# Comparing minibinder variants against a Eubacterium oxidoreductase

The target is an oxidoreductase molybdopterin-binding domain-containing protein from Eubacterium.

Target sequence: MKIKTEDVSGAGLTTVCASFKKSRQAPENRKYTGVSFKRLAEYTGHSLSQESICVFKASDGFSIALTGEEAMDTEQCFIAVSEAGEALTLEAGKPYCMMLMLRDATSQRWCRYLDEVDIRE

Starting minibinder: GFGSKENAEKFVKEFAKEAKEDALEVYGKENEESIYKHALALFFAAVMRVFPADVPEKLLKKFLELKKQGVSLRETLRKLLEVAAEEEKKQQ

Predicted structure:
């Protein structure tokens, strides 16, 4: 599943407040605009189950794996296209998405530069 | 690394300690279930950085199995740490 800012915007944007937090550092409250991963998957015609394994892959080589249960949790797995009112863009101006885990106490499972999600059964 | 199976309880306490510190800093209080939920999140973030992708997938499948059996989050973390130690030996 290729992750495109166009599809996130088309799926119906919402704004959430989340705390960007590294361990042993002060939290930074920020506003993010995007959609839940569940809504994005529905909008783009992708299906998954609670037992699916979803691998969120960043263009920089980072990845994080979730169960389908967490990935489909509309209050947890969120795909953002803007941070603090600014579109997420690379230095070359190319847009990208970011995956947030809204209810994690820290941002260690967040996936910046999100490029694709590999959905495995 | 994750050491050996005998180290699982030690690592449970270490992940739980970090999770308690994070929860207190963010929410101003602690809750046993939320502590181990966060400790598991920290564990999975760590294994994604240590192992090839097939190992975290195996660990997530084991997590789902243990959840289906009604195993507590604390005991789940302990069992997953044992599997991670075994997998680390196999990757040598």
């Amino acid at each position: 599943m290729k992750i495109k800012t166009e599809d996130v915007s088309g799926a119906g944007l919402t704004t959430v407040c989340a705390s960007f937090k590294k361990s042993r550092q002060a939290p930074e409250n920020r506003k993010y605009t995007g959609v839940s991963f569940k809504r994005l998957a529905e909008y783009t015609g992708h299906s998954l189950s609670q037992e699916s394994i979803c691998v969120f892959k960043a263009s920089d080589g980072f990845s994080i794996a979730l169960t389908g249960e967490e990935a489909m949790d509309t209050e947890q797995c969120f795909i953002a296209v803007s941070e603090a009112g600014e579109a997420l863009t690379l230095e070359a101006g190319k847009p990208y998405c970011m995956m947030l885990m809204l209810r994690d106490a820290t941002s260690q499972r967040w996936c910046r530069y999100l490029d694709e999600v590999d959905i495995r059964e | 690394g994750f050491g050996s199976k005998e180290n699982a309880e030690k690592f449970v306490k270490e992940f739980a300690k970090e999770a308690k510190e994070d929860a207190l800093e963010v929410y101003g209080k602690e809750n046993e279930e939320s502590i181990y939920k966060h400790a598991l999140a920290l564990f999975f973030a760590a294994v994604m950085r240590v192992f090839p992708a097939d190992v975290p997938e195996k660990l997530l499948k084991k997590f789902l199995e243990l959840k289906k059996q009604g195993v507590s989050l604390r005991e789940t973390l302990r069992k997953l740490l044992e599997v991670a130690a075994e997998e680390e030996k196999k990757q040598q």

All structures and binding outcomes here are computer predictions, not measurements.

## 1. L60Y

The L60Y variant is predicted to bind far less tightly than the starting design. L60, on the binder's third helix, rests against the target's I53, A65 and L66. With tyrosine there, the binder can no longer be placed reliably, perhaps because this hydrophobic patch has no room for a large ring with a polar tip. The start remains the incumbent, the best design so far and the basis for the next variant.

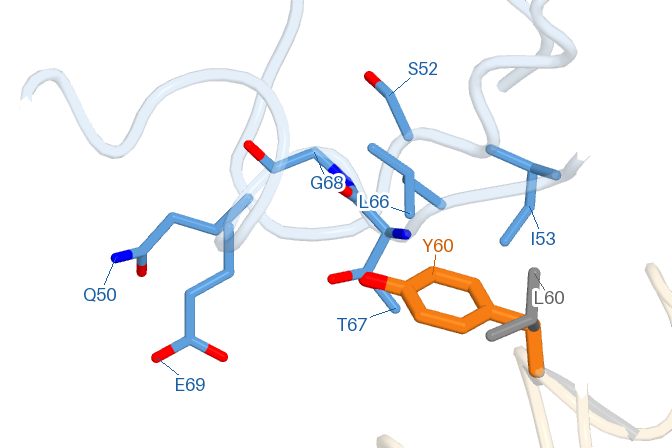
L60Y laid onto the earlier pose, with the old side chain in gray, the new one in orange and target residues, including I53, L66 and T67, in blue. Throughout, dashed lines are the polar contacts of just the one model drawn; a bond that most other predictions lack is treated as absent in the text.

## 2. A41E

The A41E substitution hurts predicted binding and is dropped. In helix 2, the small alanine touches the target's R109. Glutamate forms a salt bridge with that arginine but also presses against the target's negatively charged D104, and the repulsion may outweigh the gain.

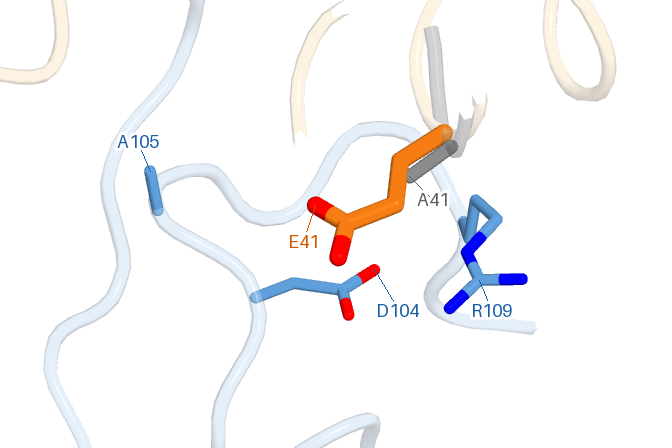
A41E beside the target's D104, A105 and R109.

## 3. E57K

The E57K variant's modelled grip on the target is far looser than before, so the incumbent stays. E57, in helix 3, lies against the target's I53 and forms a salt bridge with its R120. Lysine would put one positive charge opposite another, a likely reason why no credible complex emerges.

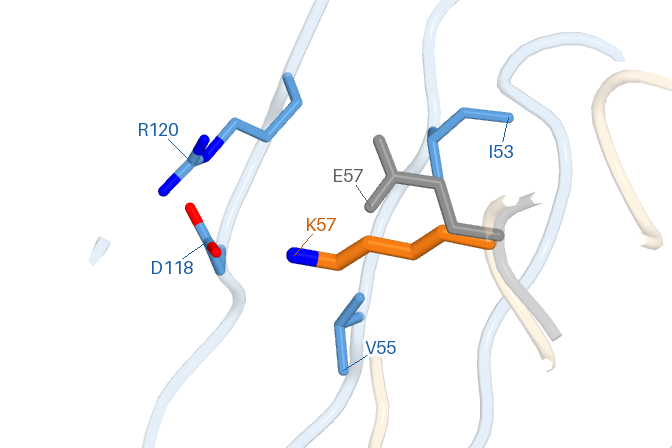
E57K with the target's I53, V55, D118 and R120.

## 4. L64I

The L64I variant is expected to bind more tightly than the incumbent, and it takes over. Both leucine and isoleucine at this helix 3 position touch the target's E51 and T67, so the contacts do not explain the gain. Isoleucine branches closer to the backbone and may simply fit the surface better.

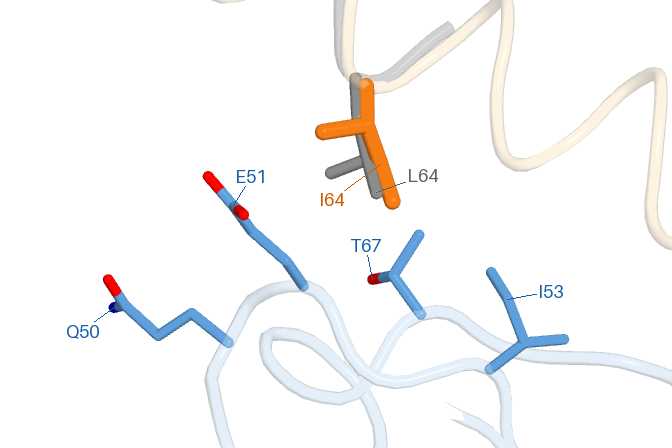
L64I next to the target's E51, I53 and T67.

## 5. D22M, E25L, L42F, E57K

Together, D22M, E25L, L42F and E57K hurt predicted binding badly, and none is kept. In the incumbent's first helix, D22 hydrogen-bonds to the target's S23 and E25 pairs with its K21, while L42 in helix 2 touches its Q108. The variant has no dependable docked structure. E57K was very damaging alone and could account for this, leaving the other three unjudged.

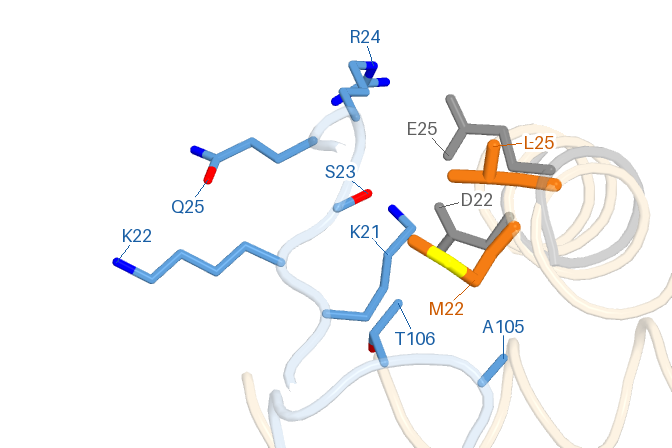
D22M and E25L laid onto the earlier pose, near the target's K21, S23 and T106.

## 6. A41K

With A41K, the predicted grip is looser than before, and alanine stays. Lysine mirrors the earlier glutamate: it forms a salt bridge with the target's D104 but sits close to the like-charged R109. Binder F63 also loses contact with target T67. With opposite charges side by side on the target, a long side chain of either sign seems to pay for the partner it gains.

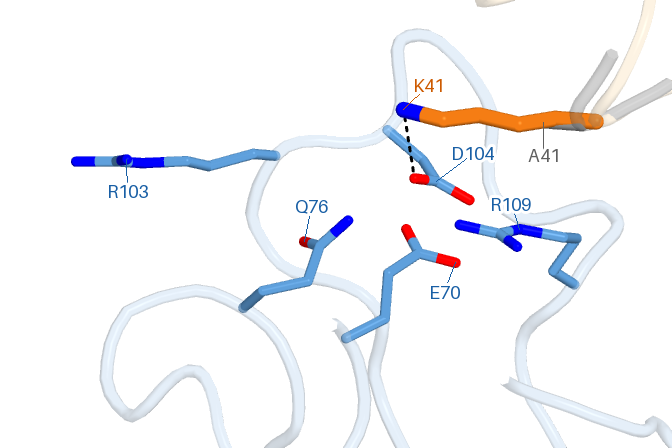
A41K among the target's R103, D104 and R109.

## 7. K61F

The K61F variant is computed to bind far less tightly than the incumbent and is set aside. Phenylalanine keeps this helix 3 position against the target's I53, but binder L42, E57 and I64 lose contact with target Q108, I53 and E51, respectively. A new salt bridge from binder D22 to target K21 does not compensate. The rigid ring may shift how the binder sits, and the lost positive charge may matter too.

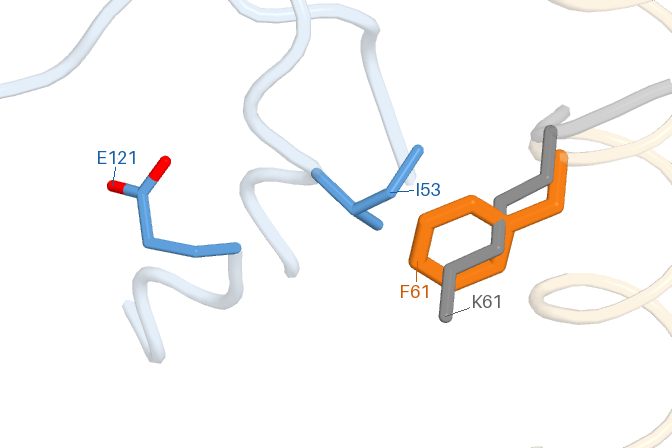
K61F with the target's I53 and E121.

## 8. I64N

The I64N substitution sharply weakens predicted binding, so isoleucine is retained. Asparagine makes a hydrogen bond to the backbone of the target's E51 but gives up the packing against E51 and T67. A snug nonpolar side chain appears to be worth more here than one polar bond.

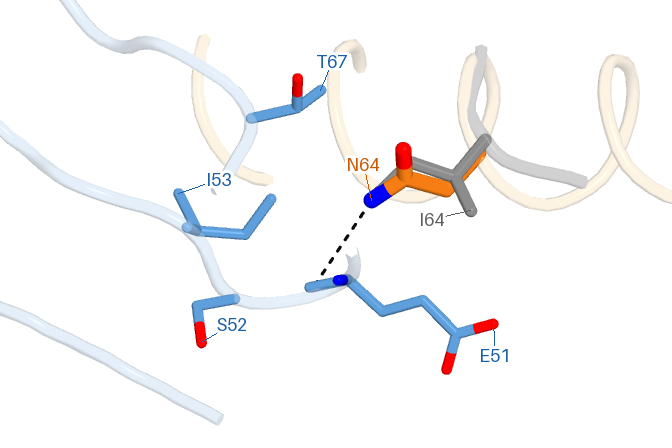
I64N beside the target's E51, S52, I53 and T67.

## 9. K61R

The K61R variant's modelled grip is tighter than before, making it the incumbent, with L64I carried along. Arginine still leans on the target's I53 and adds a hydrogen bond to the backbone of E121, the last residue of the target chain. Elsewhere, binder E57 settles against target R120, and binder F63 leaves target T67. Arginine probably helps by keeping lysine's charge while offering more reach and more hydrogen bond donors.

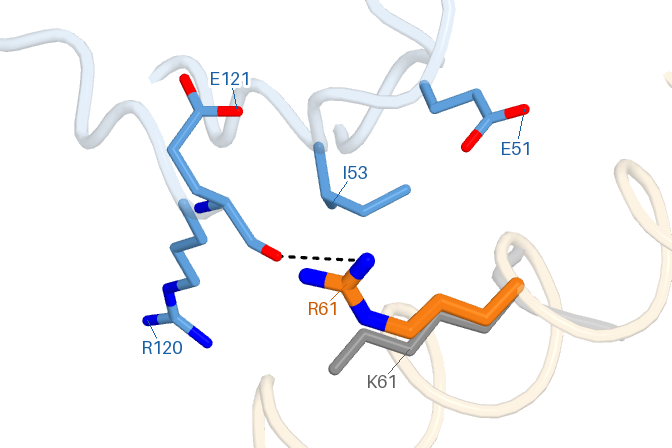
K61R with the target's I53, R120 and E121.

## 10. D22S, M48I, R49I, E57Y

The variant with D22S, M48I, R49I and E57Y is predicted to bind much less tightly than the incumbent and is discarded. Beforehand, D22 touches the target's S23 and T106. In helix 2, M48 lies on target S63 and I64, while R49 only grazes target F62 and Q108. Afterwards, there is no trustworthy pose to inspect. Removing the salt bridge from E57 to target R120 is a plausible cause, though any of the four could contribute.

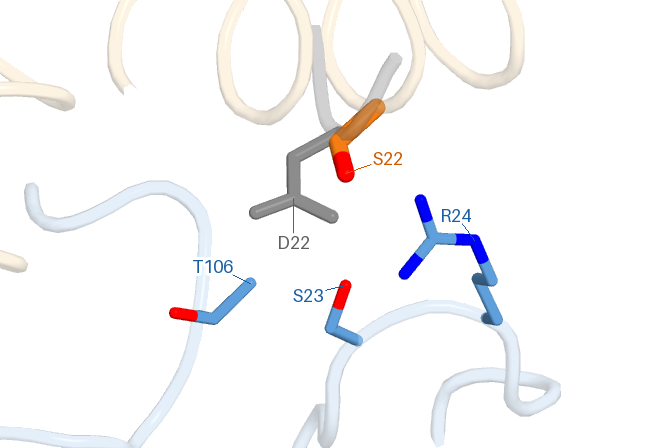
D22S laid onto the earlier pose, near the target's S23, R24 and T106.

## 11. E18M, E57D, I64S, K68E

Combining E18M, E57D, I64S and K68E greatly harms predicted binding, and the incumbent stands. With no convincing complex, only the old contacts offer clues. E18 in helix 1 merely brushes the target, but the three helix 3 residues have more to lose. Aspartate at 57 shortens the reach toward target R120, serine at 64 removes nonpolar bulk, and glutamate at 68 replaces a salt bridge to target E51 with a possible repulsion. Their effects cannot be separated.

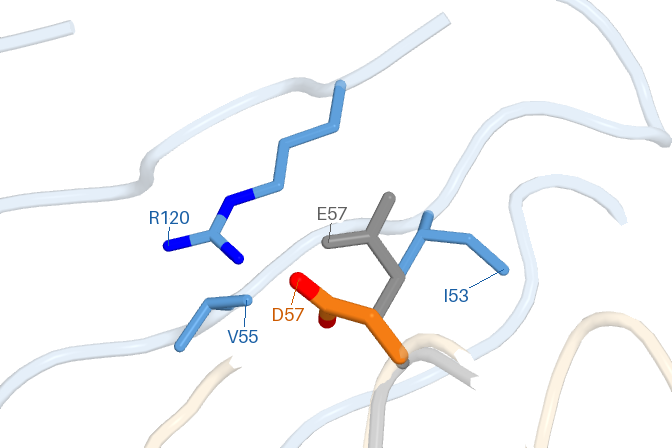
E57D laid onto the earlier pose, with the target's I53, V55 and R120.

## 12. H38Q

The H38Q variant's computed grip is about the same as before, so it is not adopted. Histidine, in helix 2, sits against the target's A105 and T106. Glutamine hydrogen-bonds to the A105 backbone and to T106. Binder D22 and Y27 also gain polar contacts, while E57 packs less closely on target R120. The new bonds may only repay the cost of taking polar groups out of water.

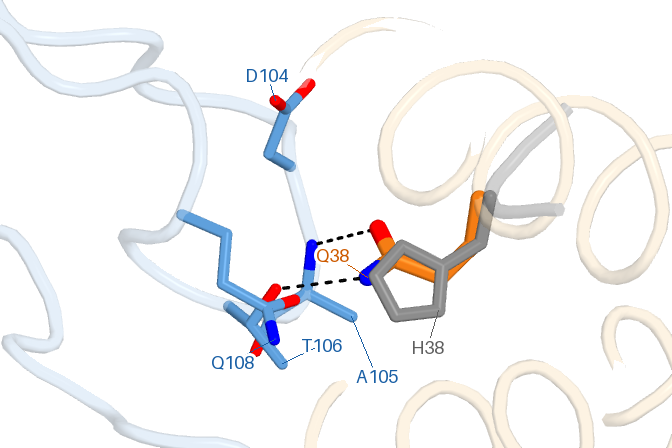
H38Q beside the target's D104, A105, T106 and Q108.

## 13. K68H

The K68H variant is expected to bind about as well as the incumbent, which keeps its lysine. Histidine trades a salt bridge with the target's E51 for simple contact with the same residue, suggesting that this charge pair is replaceable.

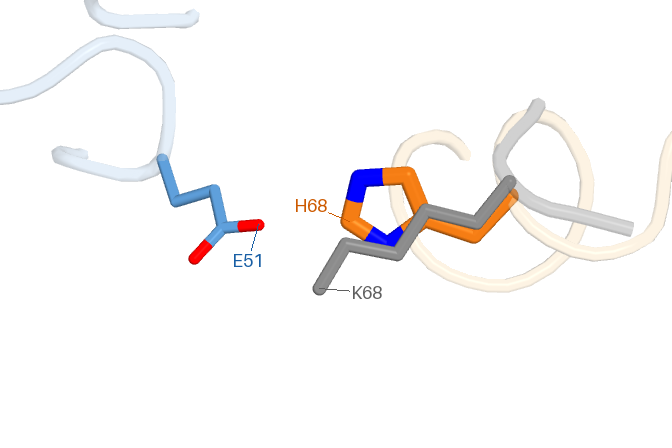
K68H and the target's E51.

## 14. M48A

The M48A substitution helps predicted binding and joins the incumbent. Methionine lies on S63 and I64 in a strand of the target. Alanine keeps both contacts, adds target F62 and allows a backbone-to-backbone hydrogen bond with S63. Binder F63 also regains target T67. The smaller side chain probably lets helix 2 approach the strand more closely.

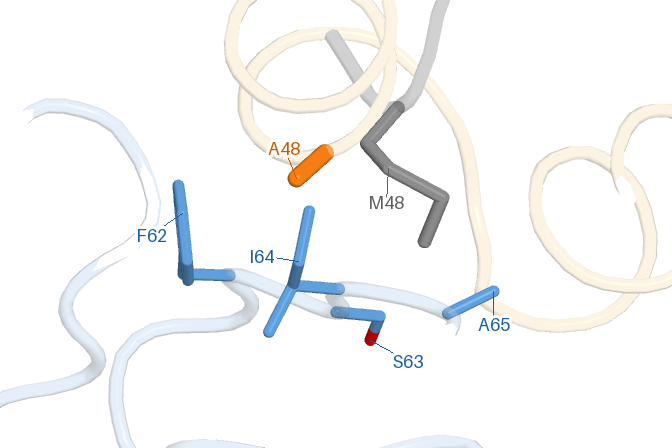
M48A against the target's F62, S63, I64 and A65.

## 15. H38Q, A53D, P56Q, F63L

With H38Q, A53D, P56Q and F63L, the predicted grip is essentially unchanged, and the incumbent stays. Q38 repeats its earlier hydrogen bonds. In helix 3, A53D turns a contact with the target's K57 into a salt bridge and adds a hydrogen bond to its S63. Where proline only touched target S63, Q56 bonds to the backbone of S63 and A65. Binder L63, however, nearly loses target T67. Gains and losses may cancel.

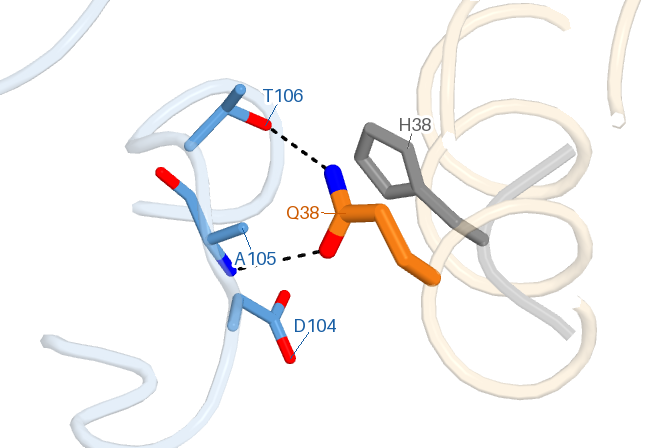
H38Q with the target's D104, A105 and T106.

## 16. E25D, L42Y, E57Q, F63T

The variant carrying E25D, L42Y, E57Q and F63T is predicted to bind less tightly than the incumbent and is dropped. D25 preserves the salt bridge to the target's K21, and Y42 still touches its Q108. Q57 exchanges the salt bridge to target R120 for a hydrogen bond, and T63 loses target T67. Those last two substitutions are the likelier causes, but neither is tested alone.

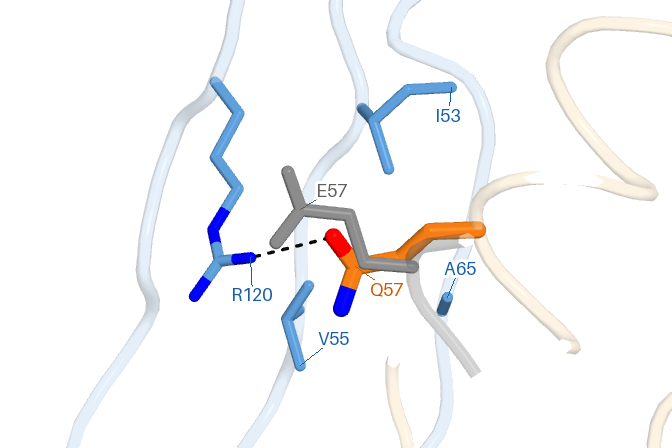
E57Q among the target's I53, V55, A65 and R120.

## 17. E21Q, E25W, L42T, R61K

As a group, E21Q, E25W, L42T and R61K hurt modelled binding and are not kept. Helix 1 loses two salt bridges, from E21 to target R24 and from E25 to target K21, with tryptophan resting on the target's A26 and P27 instead. T42 swaps packing on target Q108 for a hydrogen bond. R61K gives up the bond to target E121 and reverses an earlier gain, so it probably contributes.

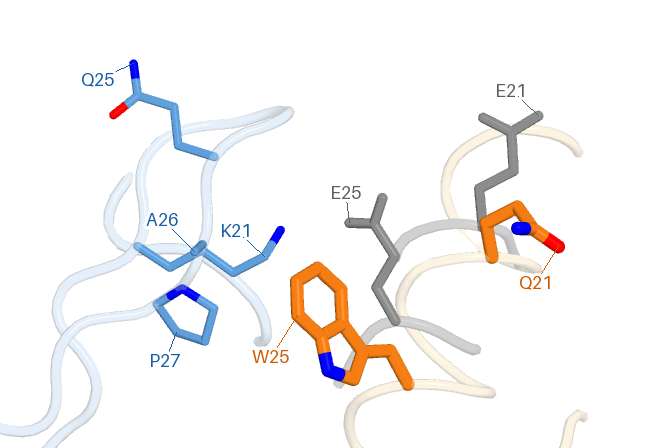
E25W and E21Q near the target's K21, A26 and P27, with the old binder laid onto the new pose.

## 18. E30A, N31T, H38Q, P56Q

With E30A, N31T, H38Q and P56Q, the predicted grip is tighter than before, and all four enter the incumbent. Q38 again hydrogen-bonds to the target's A105 and T106, and Q56 to the backbone of its S63 and A65. Binder positions 30 and 31 lie in a loop and make no lasting target contact before or after.

Variant 15 had both glutamines without a net gain, so these contacts alone do not explain the result. Its other substitutions may have masked a benefit, or the loop changes here may act indirectly.

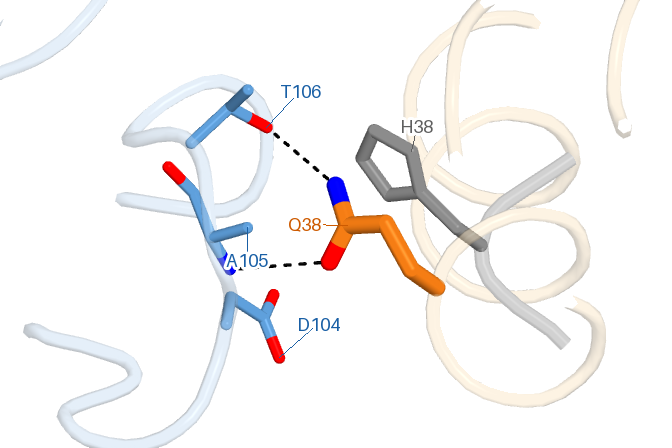
H38Q alongside the target's D104, A105 and T106.

## 19. V26E

The V26E variant is expected to bind about as well as the incumbent, so valine stays. In helix 1, valine touches the target's K21 and A105. Glutamate keeps A105 and trades K21 for a hydrogen bond to target S19, while binder E25 loses target P27. The exchange appears roughly even.

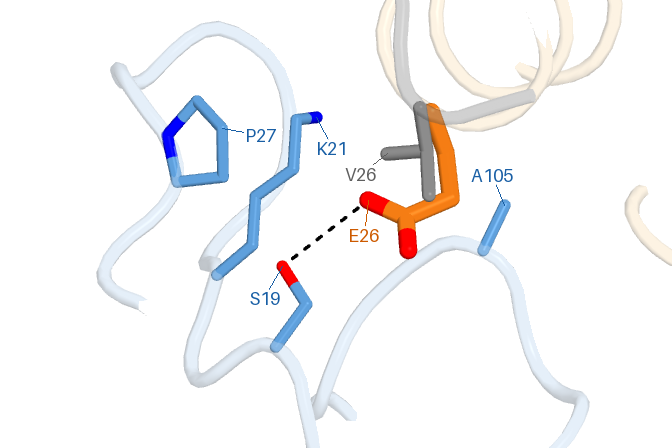
V26E with the target's S19, K21, P27 and A105.

## The resulting design

The best design overall is variant 18, which carries E30A, N31T, H38Q, M48A, P56Q, K61R and L64I. Its interface is modelled with confidence, and it is predicted to bind far more tightly than the start.

Final sequence: GFGSKENAEKFVKEFAKEAKEDALEVYGKATEESIYKQALALFFAAVARVFPADVQEKLLRKFIELKKQGVSLRETLRKLLEVAAEEEKKQQ

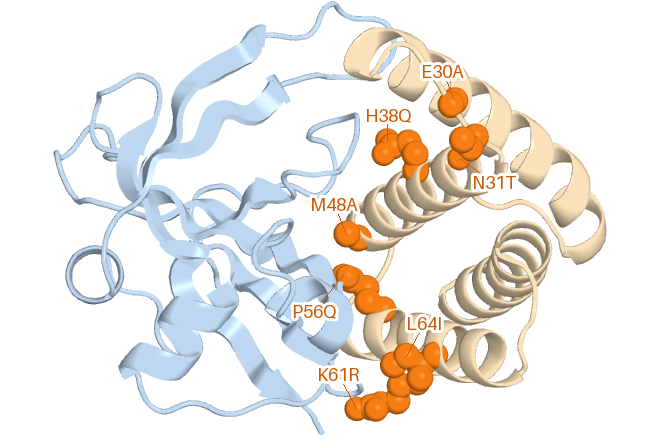
The final complex, with the target in pale blue, the binder in pale orange and the side chains that differ from the start as orange spheres.

## What this target wants from a binder

The predictions favor a closely fitted third helix around the target's I53 and T67. That means leucine at binder position 60, isoleucine at 64, glutamate at 57 to pair with target R120, and arginine at 61 to reach the backbone of target E121. They strongly disfavor tyrosine at 60, phenylalanine at 61, asparagine at 64 and a reversed charge at 57. Position 68 accepts either lysine or histidine.

On helix 2, the predictions favor small side chains at two places: alanine at 48 against the target's strand, and alanine at 41, where a long residue of either charge meets a like charge on the target. Glutamines at binder positions 38 and 56 can hydrogen-bond to the target's backbone, although they accompany a predicted gain only alongside the loop substitutions.

On helix 1, the best design presents acidic D22 and E25 to the target's K21, though neither is tested alone. Across the interface, an extra salt bridge or hydrogen bond does not reliably improve predicted binding, particularly when it costs packing or brings like charges together.